Side-chain replacements in a nanobody designed against Sphingobacterium EstA

The target is the triacylglycerol esterase/lipase EstA of Sphingobacterium, an alpha/beta hydrolase: MLKYPLILIHGTGAKDNTLFWGRIPKLLKELGINVFYGYTDAWGSIEDNAKLLQLRIEDIIHNTGAEKINLIAHSKGGIDARFLISTLQYGQKIASLTTISTPHHGTLIADYFLNNRTFQSSLAKRILPVLVKIFGDNNPNIYNVINELSINYMESFNQNNLNDPLVYYNSYASAMASKKDDFLYSWAYQYLIKNAGENDGLVPVKSAVWGDKFQLFTDSSRGISHGEITDIKRRKIGAFDIPEIYRKITHDLSKNGF

The starting binder is a 118-residue nanobody: QVQLQESGGGLVQAGGSLRLSCAASGYSISNLIVGWYRQAPGKEREFVAAIDTDGSTSYADSVKGRFTISRDNAKNTVYLQMNSLKPEDTAVYYCAARDVTRPGTQYWGQGTQVTVSS

Structure prediction before any mutation:
Amino acid sequence: MLKYPLILIHGTGAKDNTLFWGRIPKLLKELGINVFYGYTDAWGSIEDNAKLLQLRIEDIIHNTGAEKINLIAHSKGGIDARFLISTLQYGQKIASLTTISTPHHGTLIADYFLNNRTFQSSLAKRILPVLVKIFGDNNPNIYNVINELSINYMESFNQNNLNDPLVYYNSYASAMASKKDDFLYSWAYQYLIKNAGENDGLVPVKSAVWGDKFQLFTDSSRGISHGEITDIKRRKIGAFDIPEIYRKITHDLSKNGF
Amino acid sequence: QVQLQESGGGLVQAGGSLRLSCAASGYSISNLIVGWYRQAPGKEREFVAAIDTDGSTSYADSVKGRFTISRDNAKNTVYLQMNSLKPEDTAVYYCAARDVTRPGTQYWGQGTQVTVSS
């Protein structure tokens, strides 16, 4: 049982539904948690999504009477939430931000696309099916989202979007054990393992570390991909029952007064 | 029982300076992340500056280079030195803290008025 309502925030190209979040919302509701979706845009900029999230939270607070909100954000959704808290100065309504596989320090996958124009059309045909299946269809804003996930962009973002001292930030990541774990991420995993280290097929583990606490979900025999951590496949992933990860996350939040 | 008490507010002309103090009682600030927030009439409360337990600091863009936050653990007090004050800085200033050992626990002061005349 959490003290505050919980908002699930999707990343780029995803949707606010059980198709994306699988069994997680039902499990959290069965635990007595007041669960909502963030209603951000699948291909929205960081700023636009943060503004949408602010309006959504204002509505939830109005309807529930809650003093504050807990956020669990996947991928870019964590960056959207950080902009809301810092630049939009909304931290007084936020109790905690839990990020899962958020590229707080960017991802070399984004830099690869931005810095290699020769590969844009041919590599886009190999990478875009992965992004399309995980993040939605081809959108004219894909290039903007890729830029926002680059190393240089996130370096500047971090300088301009500092943590609010009253908000509890904690982070999680997953990692694949091999390219065979999820064929959608095979190429990106191989690229990142050689150039950035352990990763979930889109985000290096090192990039996902942020805030007061960090935990990695992986296993040497079978890891968890960037998409699999949302329970999109609705089954066990190796040794992991994905919804149980969220039970543990919310249990830890409850024990810390959230 | 932890309490935060702000002092040092008042009326000052534009370009002037004030030093706010936030004295804690009932608990050591060595375990607290301490921040200053401000609220102008009819506006939302906004972040101003913060200092972590290790002494690292952060500032809102609107106050960078003009305000300096510091801590004195021996006096159990956090300070906000406000220089080059502008009429836009007029607000009630609140001291607030989050306990690093139990992060869901927060403390707030009652606020001190800062008024900057043009």

Numbering is sequential along each chain and follows no antibody scheme. None of these binders has been made or assayed, and all structures and binding effects are computed.

The site centres on a target loop running from Leu162 to Val167, with target Gln89, Tyr168, Asp212, Asn256 and Phe258 around it. In the starting model, the nanobody meets it with all three binding loops (CDR1 to CDR3) and with framework residues Tyr37, Phe47 and Trp108. Each mutant is built on and compared with the current lead, initially the starting binder.

1. The mutant carrying G35T, S58T and R98K is a far poorer predicted binder and has no reliable pose. In the lead, CDR3 Arg98 forms a salt bridge with target Asp212, hydrogen-bonds to the backbone of target Pro165 and lies against target Leu166 and Val167. Lysine keeps the charge but is shorter and may be unable to bridge these partners. Binder Gly35 (CDR1) and Ser58 (CDR2) only graze target Pro165 and Leu162, respectively, though their replacements could also contribute.

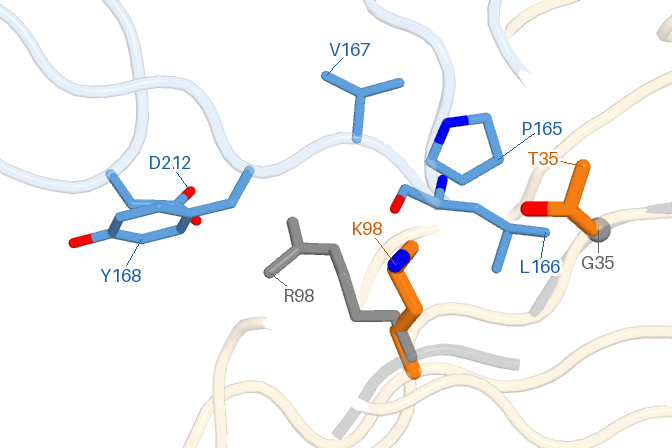
R98K and G35T, overlaid on the lead's pose near target Pro165, Leu166 and Asp212, with old side chains gray, new ones orange and target residues blue. These views use one predicted model apiece and draw its polar contacts as dashes; the text counts only contacts that most of the models share.

2. With A96Y, A97Q and R98K, all in CDR3, predicted binding is greatly reduced, and the model cannot place the binder with confidence. Binder Ala96 rests on target Leu166, which Ala97 just brushes. A tyrosine ring may not fit where a methyl group sat, but the repeated loss of binder Arg98 is an equally plausible cause.

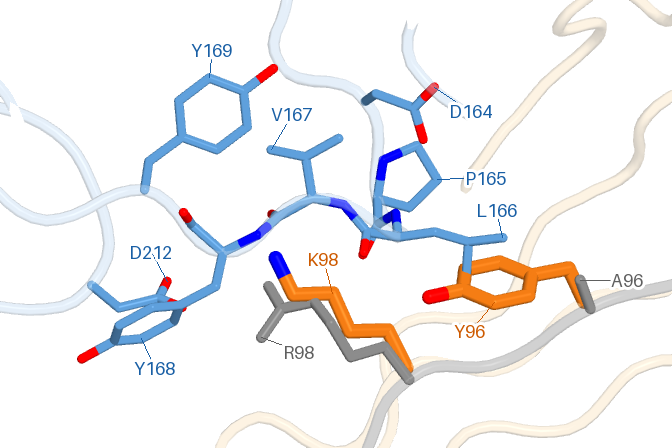
R98K and A96Y, overlaid on the lead's pose near target Pro165, Leu166 and Asp212.

3. For S58L, R98Y and Q106L, the predicted effect is strongly negative, with no dependable pose. Tyrosine at binder position 98 has no positive charge to offer target Asp212. Leucine also lacks the amide of CDR3 Gln106, which hydrogen-bonds to the backbone of target Leu166. Neither loss can be separated from the CDR2 replacement.

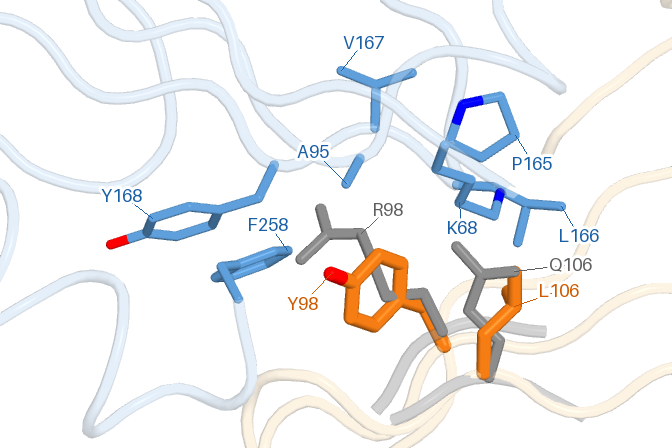
R98Y and Q106L, overlaid on the lead's pose near target Lys68, Pro165 and Leu166.

4. The combination of Y59F, R98I and G104V is far inferior by the score and yields no credible complex. Isoleucine cannot reproduce the polar bonds of binder Arg98. CDR3 Gly104 makes a backbone-to-backbone hydrogen bond with target Asn256, an approach that branched valine might hinder. CDR2 Tyr59, which loses its hydroxyl, has only marginal contact with target Leu162.

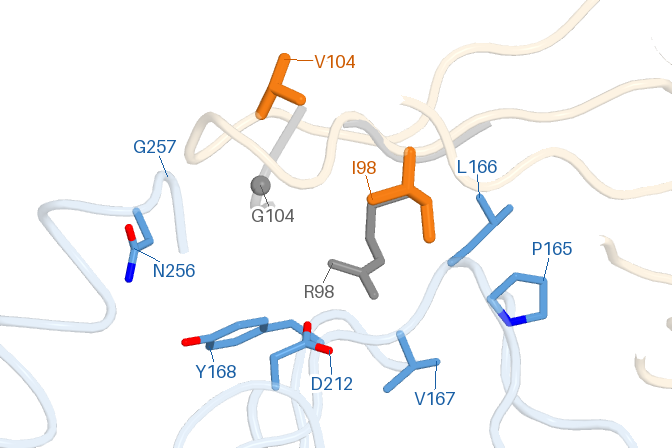
R98I and G104V, overlaid on the lead's pose near target Leu166, Asp212 and Asn256.

5. With I29V, D52W and G104A, predicted binding is improved, and this mutant becomes the current lead. CDR2 Asp52 had no stable contact, whereas tryptophan lays its broad ring against target Asn163 and Pro165. Binder Ala104 sits against target Gly257 and Phe258, although the backbone bond to target Asn256 is not seen in this model. CDR1 position 29 stays clear of the target. Elsewhere, binder Arg45 gains packing and a hydrogen bond with target Gln92, and binder Arg98 bonds to the backbone of target Val167. The added packing probably helps, but no single replacement can be credited.

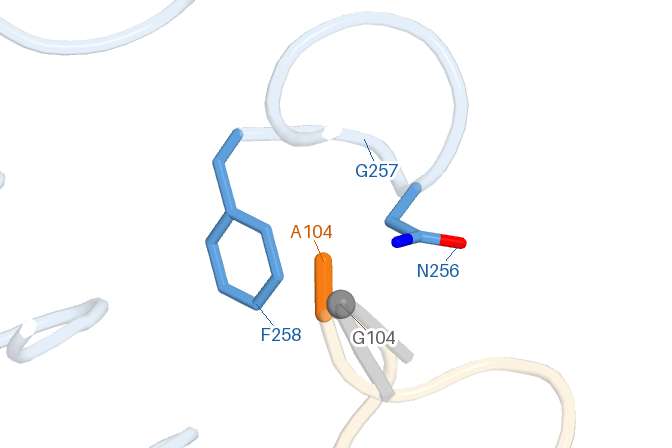
G104A beside target Asn256, Gly257 and Phe258.

6. The mutant with V34I, S58D and Q106T is superior by the score and takes over as the current lead. Binder Thr106 still lies against target Leu166 but gives up the glutamine's hydrogen bond, so that bond appears dispensable. Binder Asp58 touches target Leu162 as the serine does in the previous lead, and CDR1 position 34 makes no lasting contact. Framework Trp108 newly reaches target Gln92, a modest change that leaves the gain only partly explained.

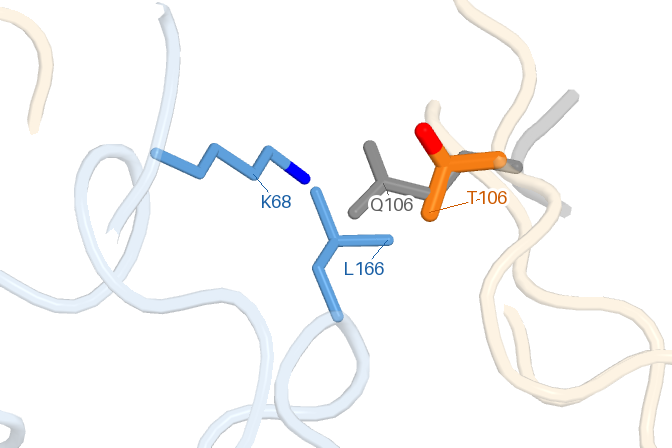
Q106T beside target Lys68 and Leu166.

7. For I33V, T101K and T105N, the predicted effect is positive, and all three are carried forward in the current lead. The smaller CDR1 Val33 keeps the isoleucine's nonpolar contact with target Pro165. CDR3 positions 101 and 105 do not engage the target steadily before or after, and binder Arg98 loses its bond to target Val167. The contacts do not account for the improvement.

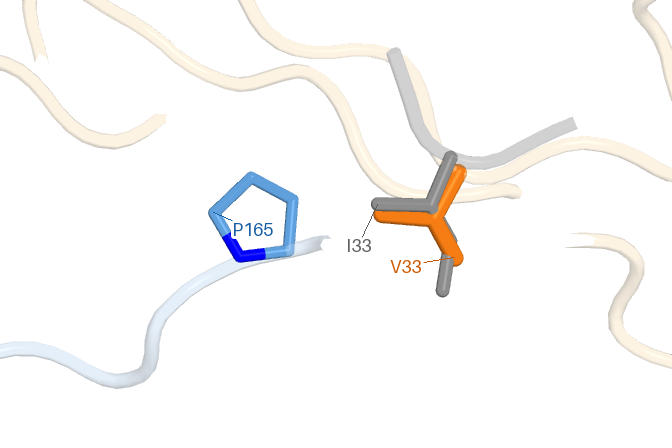
I33V beside target Pro165.

8. Introducing W52L, A96I and P103H gives a much poorer predicted binder whose placement is uncertain. In the lead, CDR3 Pro103 nestles against target Tyr168, Asn256 and Phe258. Proline stiffens a loop and stacks well on aromatic rings, and histidine gives up that rigidity. The mutant also removes the binder's Trp52 ring from target Pro165 and adds bulk beside target Leu166, so several causes are possible.

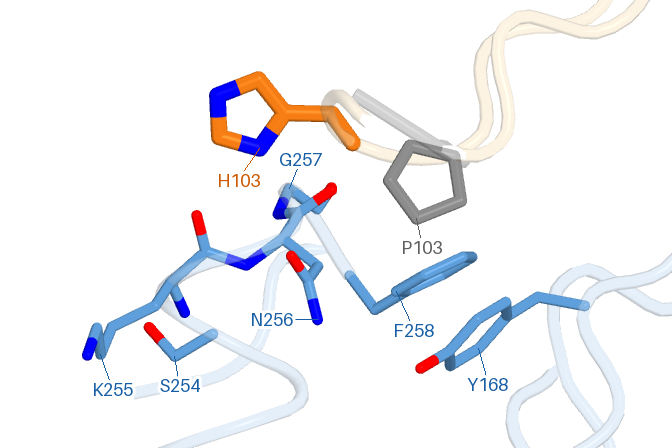
P103H, overlaid on the lead's pose near target Tyr168, Asn256 and Phe258.

9. When R102H, P103L and A104M are combined, predicted binding is sharply reduced, and no trustworthy pose emerges. In the lead, this CDR3 stretch follows the target's C-terminal end. Binder Arg102 hydrogen-bonds to the backbone of target Lys255, and binder Ala104 now shows the backbone bond to target Asn256 as well as its packing. A shorter residue at 102 and larger ones at 103 and 104 probably spoil this close fit.

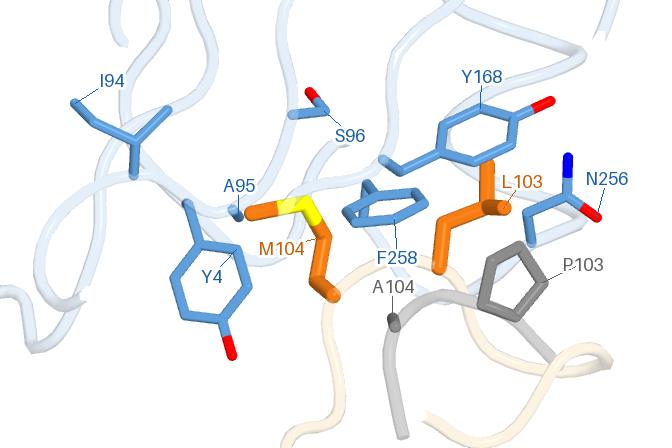
P103L and A104M, overlaid on the lead's pose near target Tyr168, Asn256 and Phe258.

10. The A50T, W52I and P103R mutant is markedly inferior by the score and is not docked with confidence. CDR2 Ala50 and Trp52 both contact target Pro165, and the replacements enlarge one while shrinking the other. At binder position 103, a flexible, charged arginine seems a poor substitute for the proline ring against target Tyr168 and Phe258.

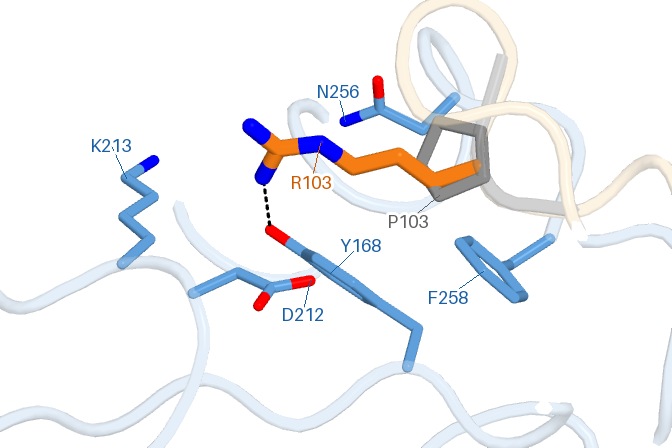
P103R near target Tyr168, Asp212, Asn256 and Phe258.

11. With G35L, D58R and T106V, the predicted effect is strongly negative, although a pose is retained. Binder Leu35 presses on target Pro165 and Leu166. Binder Arg58 keeps the contact with target Leu162, reaches target Pro165 and hydrogen-bonds to the backbone of target Asn163, while binder Val106 stays on target Leu166. However, binder Val33 loses target Pro165, and framework Tyr37 loses both its hydrogen bond and its packing with target Asp164. The larger side chains apparently gain contacts by displacing more useful ones.

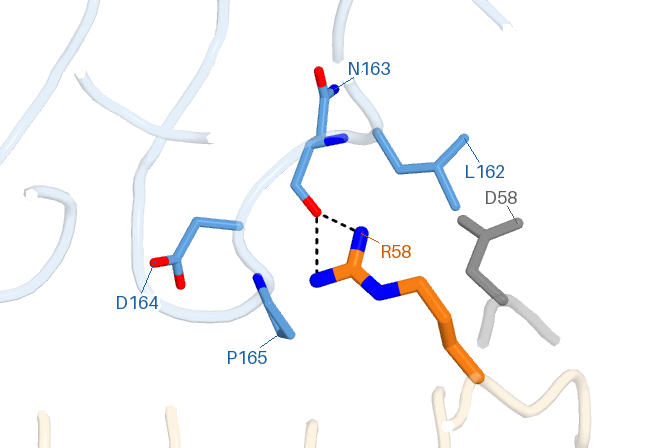
D58R beside the target loop from Leu162 to Pro165.

12. With I34V, W52Y and T106V, predicted binding is essentially unchanged, and the current lead is kept. Binder Tyr52 only skims target Asn163 and Pro165, so the tryptophan's fuller contact appears not to be essential. The reversion at binder position 34 makes no steady contact. Binder Val106, similar in shape to threonine, remains on target Leu166, and its tolerance here points to G35L or D58R as the likelier problem in mutant 11.

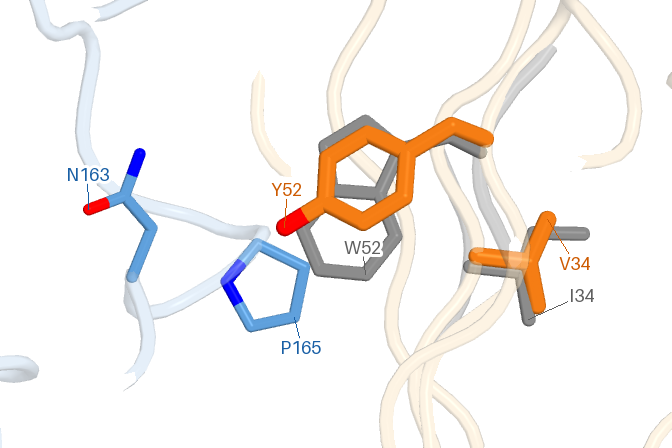
W52Y and I34V, with target Asn163 and Pro165.

13. The mutant bearing G35K, Y59F and A96L is a far poorer predicted binder, without a settled pose. Binder Gly35 and Ala96 face target Pro165 and Leu166, respectively, and their small size probably leaves room for this protruding loop. Lysine and leucine would fill that room, the lysine also bringing a charge to a nonpolar surface. Removing the peripheral hydroxyl of binder Tyr59 seems less likely to matter.

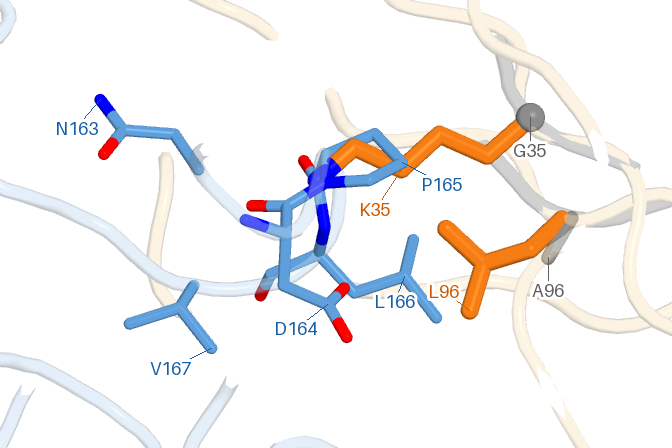
G35K and A96L, overlaid on the lead's pose near target Asp164, Pro165 and Leu166.

14. For A50I, A97V and R98V, predicted binding is heavily reduced, and the binder's position is unresolved. Branched side chains replace the binder's alanines next to target Pro165 and Leu166, which may crowd the loop. Valine at binder position 98 can form neither the salt bridge with target Asp212 nor the side-chain bond to the target backbone.

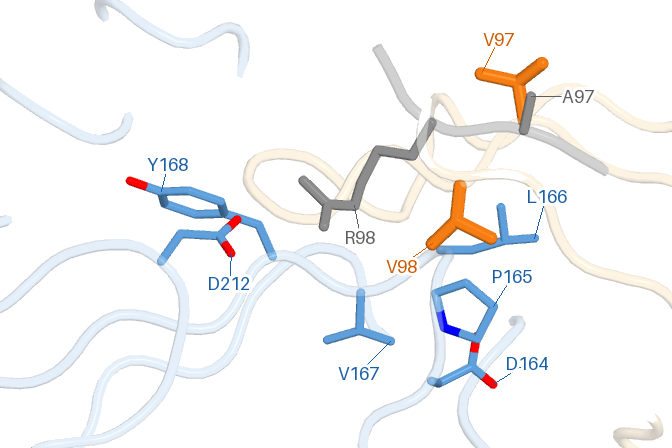
R98V and A97V, overlaid on the lead's pose near target Pro165, Leu166 and Asp212.

15. The set Y59G, R98F and A104R is far inferior by the score, and the model finds no convincing arrangement. Phenylalanine keeps bulk at binder position 98 but none of the polar bonding. Arginine at binder position 104 may be too large for the alanine's place against target Gly257 and Phe258, and glycine at 59 could loosen the binder's own fold.

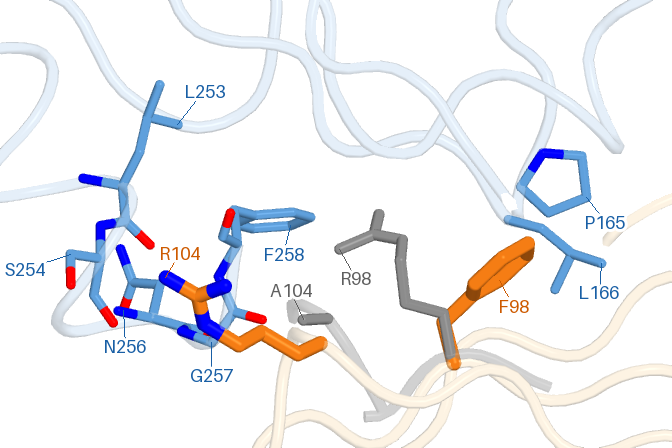
R98F and A104R, overlaid on the lead's pose near target Leu166, Asn256 and Phe258.

16. With R98N, R102F and P103S, the predicted effect is severely negative, leaving no reliable pose. Asparagine is polar, but short and uncharged, so it is unlikely to link target Pro165 and Asp212. Binder Phe102 has no side-chain donor for the backbone of target Lys255, and binder Ser103 offers little surface to target Tyr168 and Phe258.

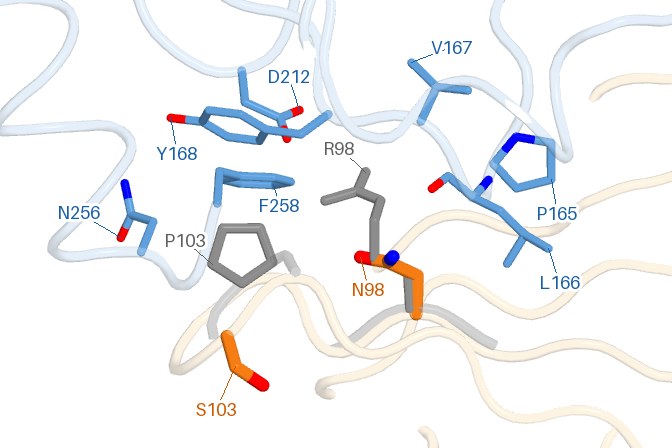
R98N and P103S, overlaid on the lead's pose near target Tyr168, Asp212 and Phe258.

17. The mutant with R98Q, R102L and T106I is a much poorer predicted binder, and its pose is indeterminate. Glutamine can donate hydrogen bonds but cannot form a salt bridge with target Asp212, and leucine cannot replace the bond from binder Arg102 to target Lys255. Binder Ile106 could in principle still lie on target Leu166, so the lost arginines are the likelier cause.

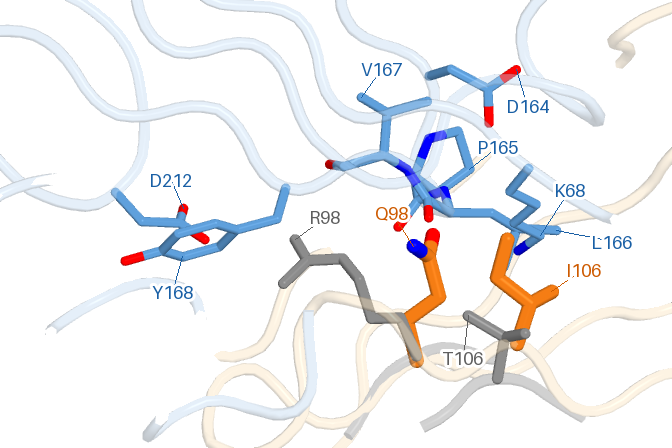
R98Q and T106I, overlaid on the lead's pose near target Lys68, Leu166 and Asp212.

The best design overall is mutant 7, which carries I29V, I33V, V34I, D52W, S58D, T101K, G104A, T105N and Q106T. It is a far better predicted binder than the starting nanobody, and its interface is modelled with confidence.

Its sequence is: QVQLQESGGGLVQAGGSLRLSCAASGYSVSNLVIGWYRQAPGKEREFVAAIWTDGSTDYADSVKGRFTISRDNAKNTVYLQMNSLKPEDTAVYYCAARDVKRPANTYWGQGTQVTVSS

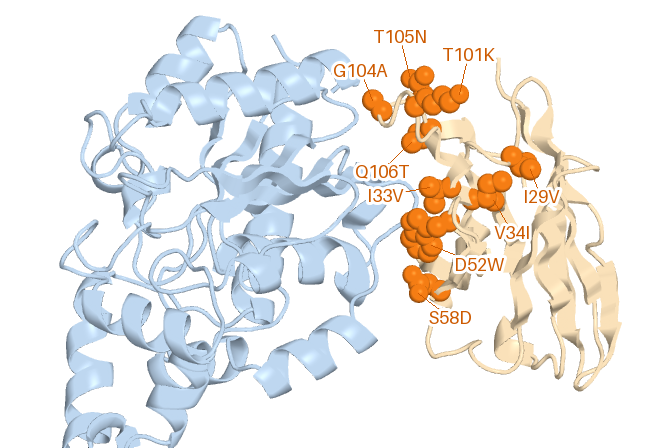
The final complex, with the target pale blue, the binder pale orange and the side chains that differ from the start as orange spheres.

The predictions favor a binder that cradles target Pro165 and Leu166 with small residues at positions 35, 50 and 96, flanked by valine at 33 and threonine or valine at 106. Aromatic framework residues Tyr37, Phe47 and Trp108 complete this surface, with Tyr37 also bonding to target Asp164. At the edges, tryptophan or tyrosine suits binder position 52, binder Asp58 meets target Leu162, and binder Arg45 engages target Gln92.

In CDR3, the predictions favor arginine at 98, whose reach and charge link the target loop to target Asp212. They also favor Arg102 for the backbone of target Lys255, followed by a rigid Pro103 and a small Ala104 against target Tyr168 and Asn256 to Phe258. The changes to avoid are replacing binder Arg98 (even with lysine), Arg102 or Pro103, enlarging positions 35, 50 or 96, and going beyond alanine at 104. Every mutant with such a change is a far poorer predicted binder, although each carries other replacements too, so these preferences are inferred from recurring patterns.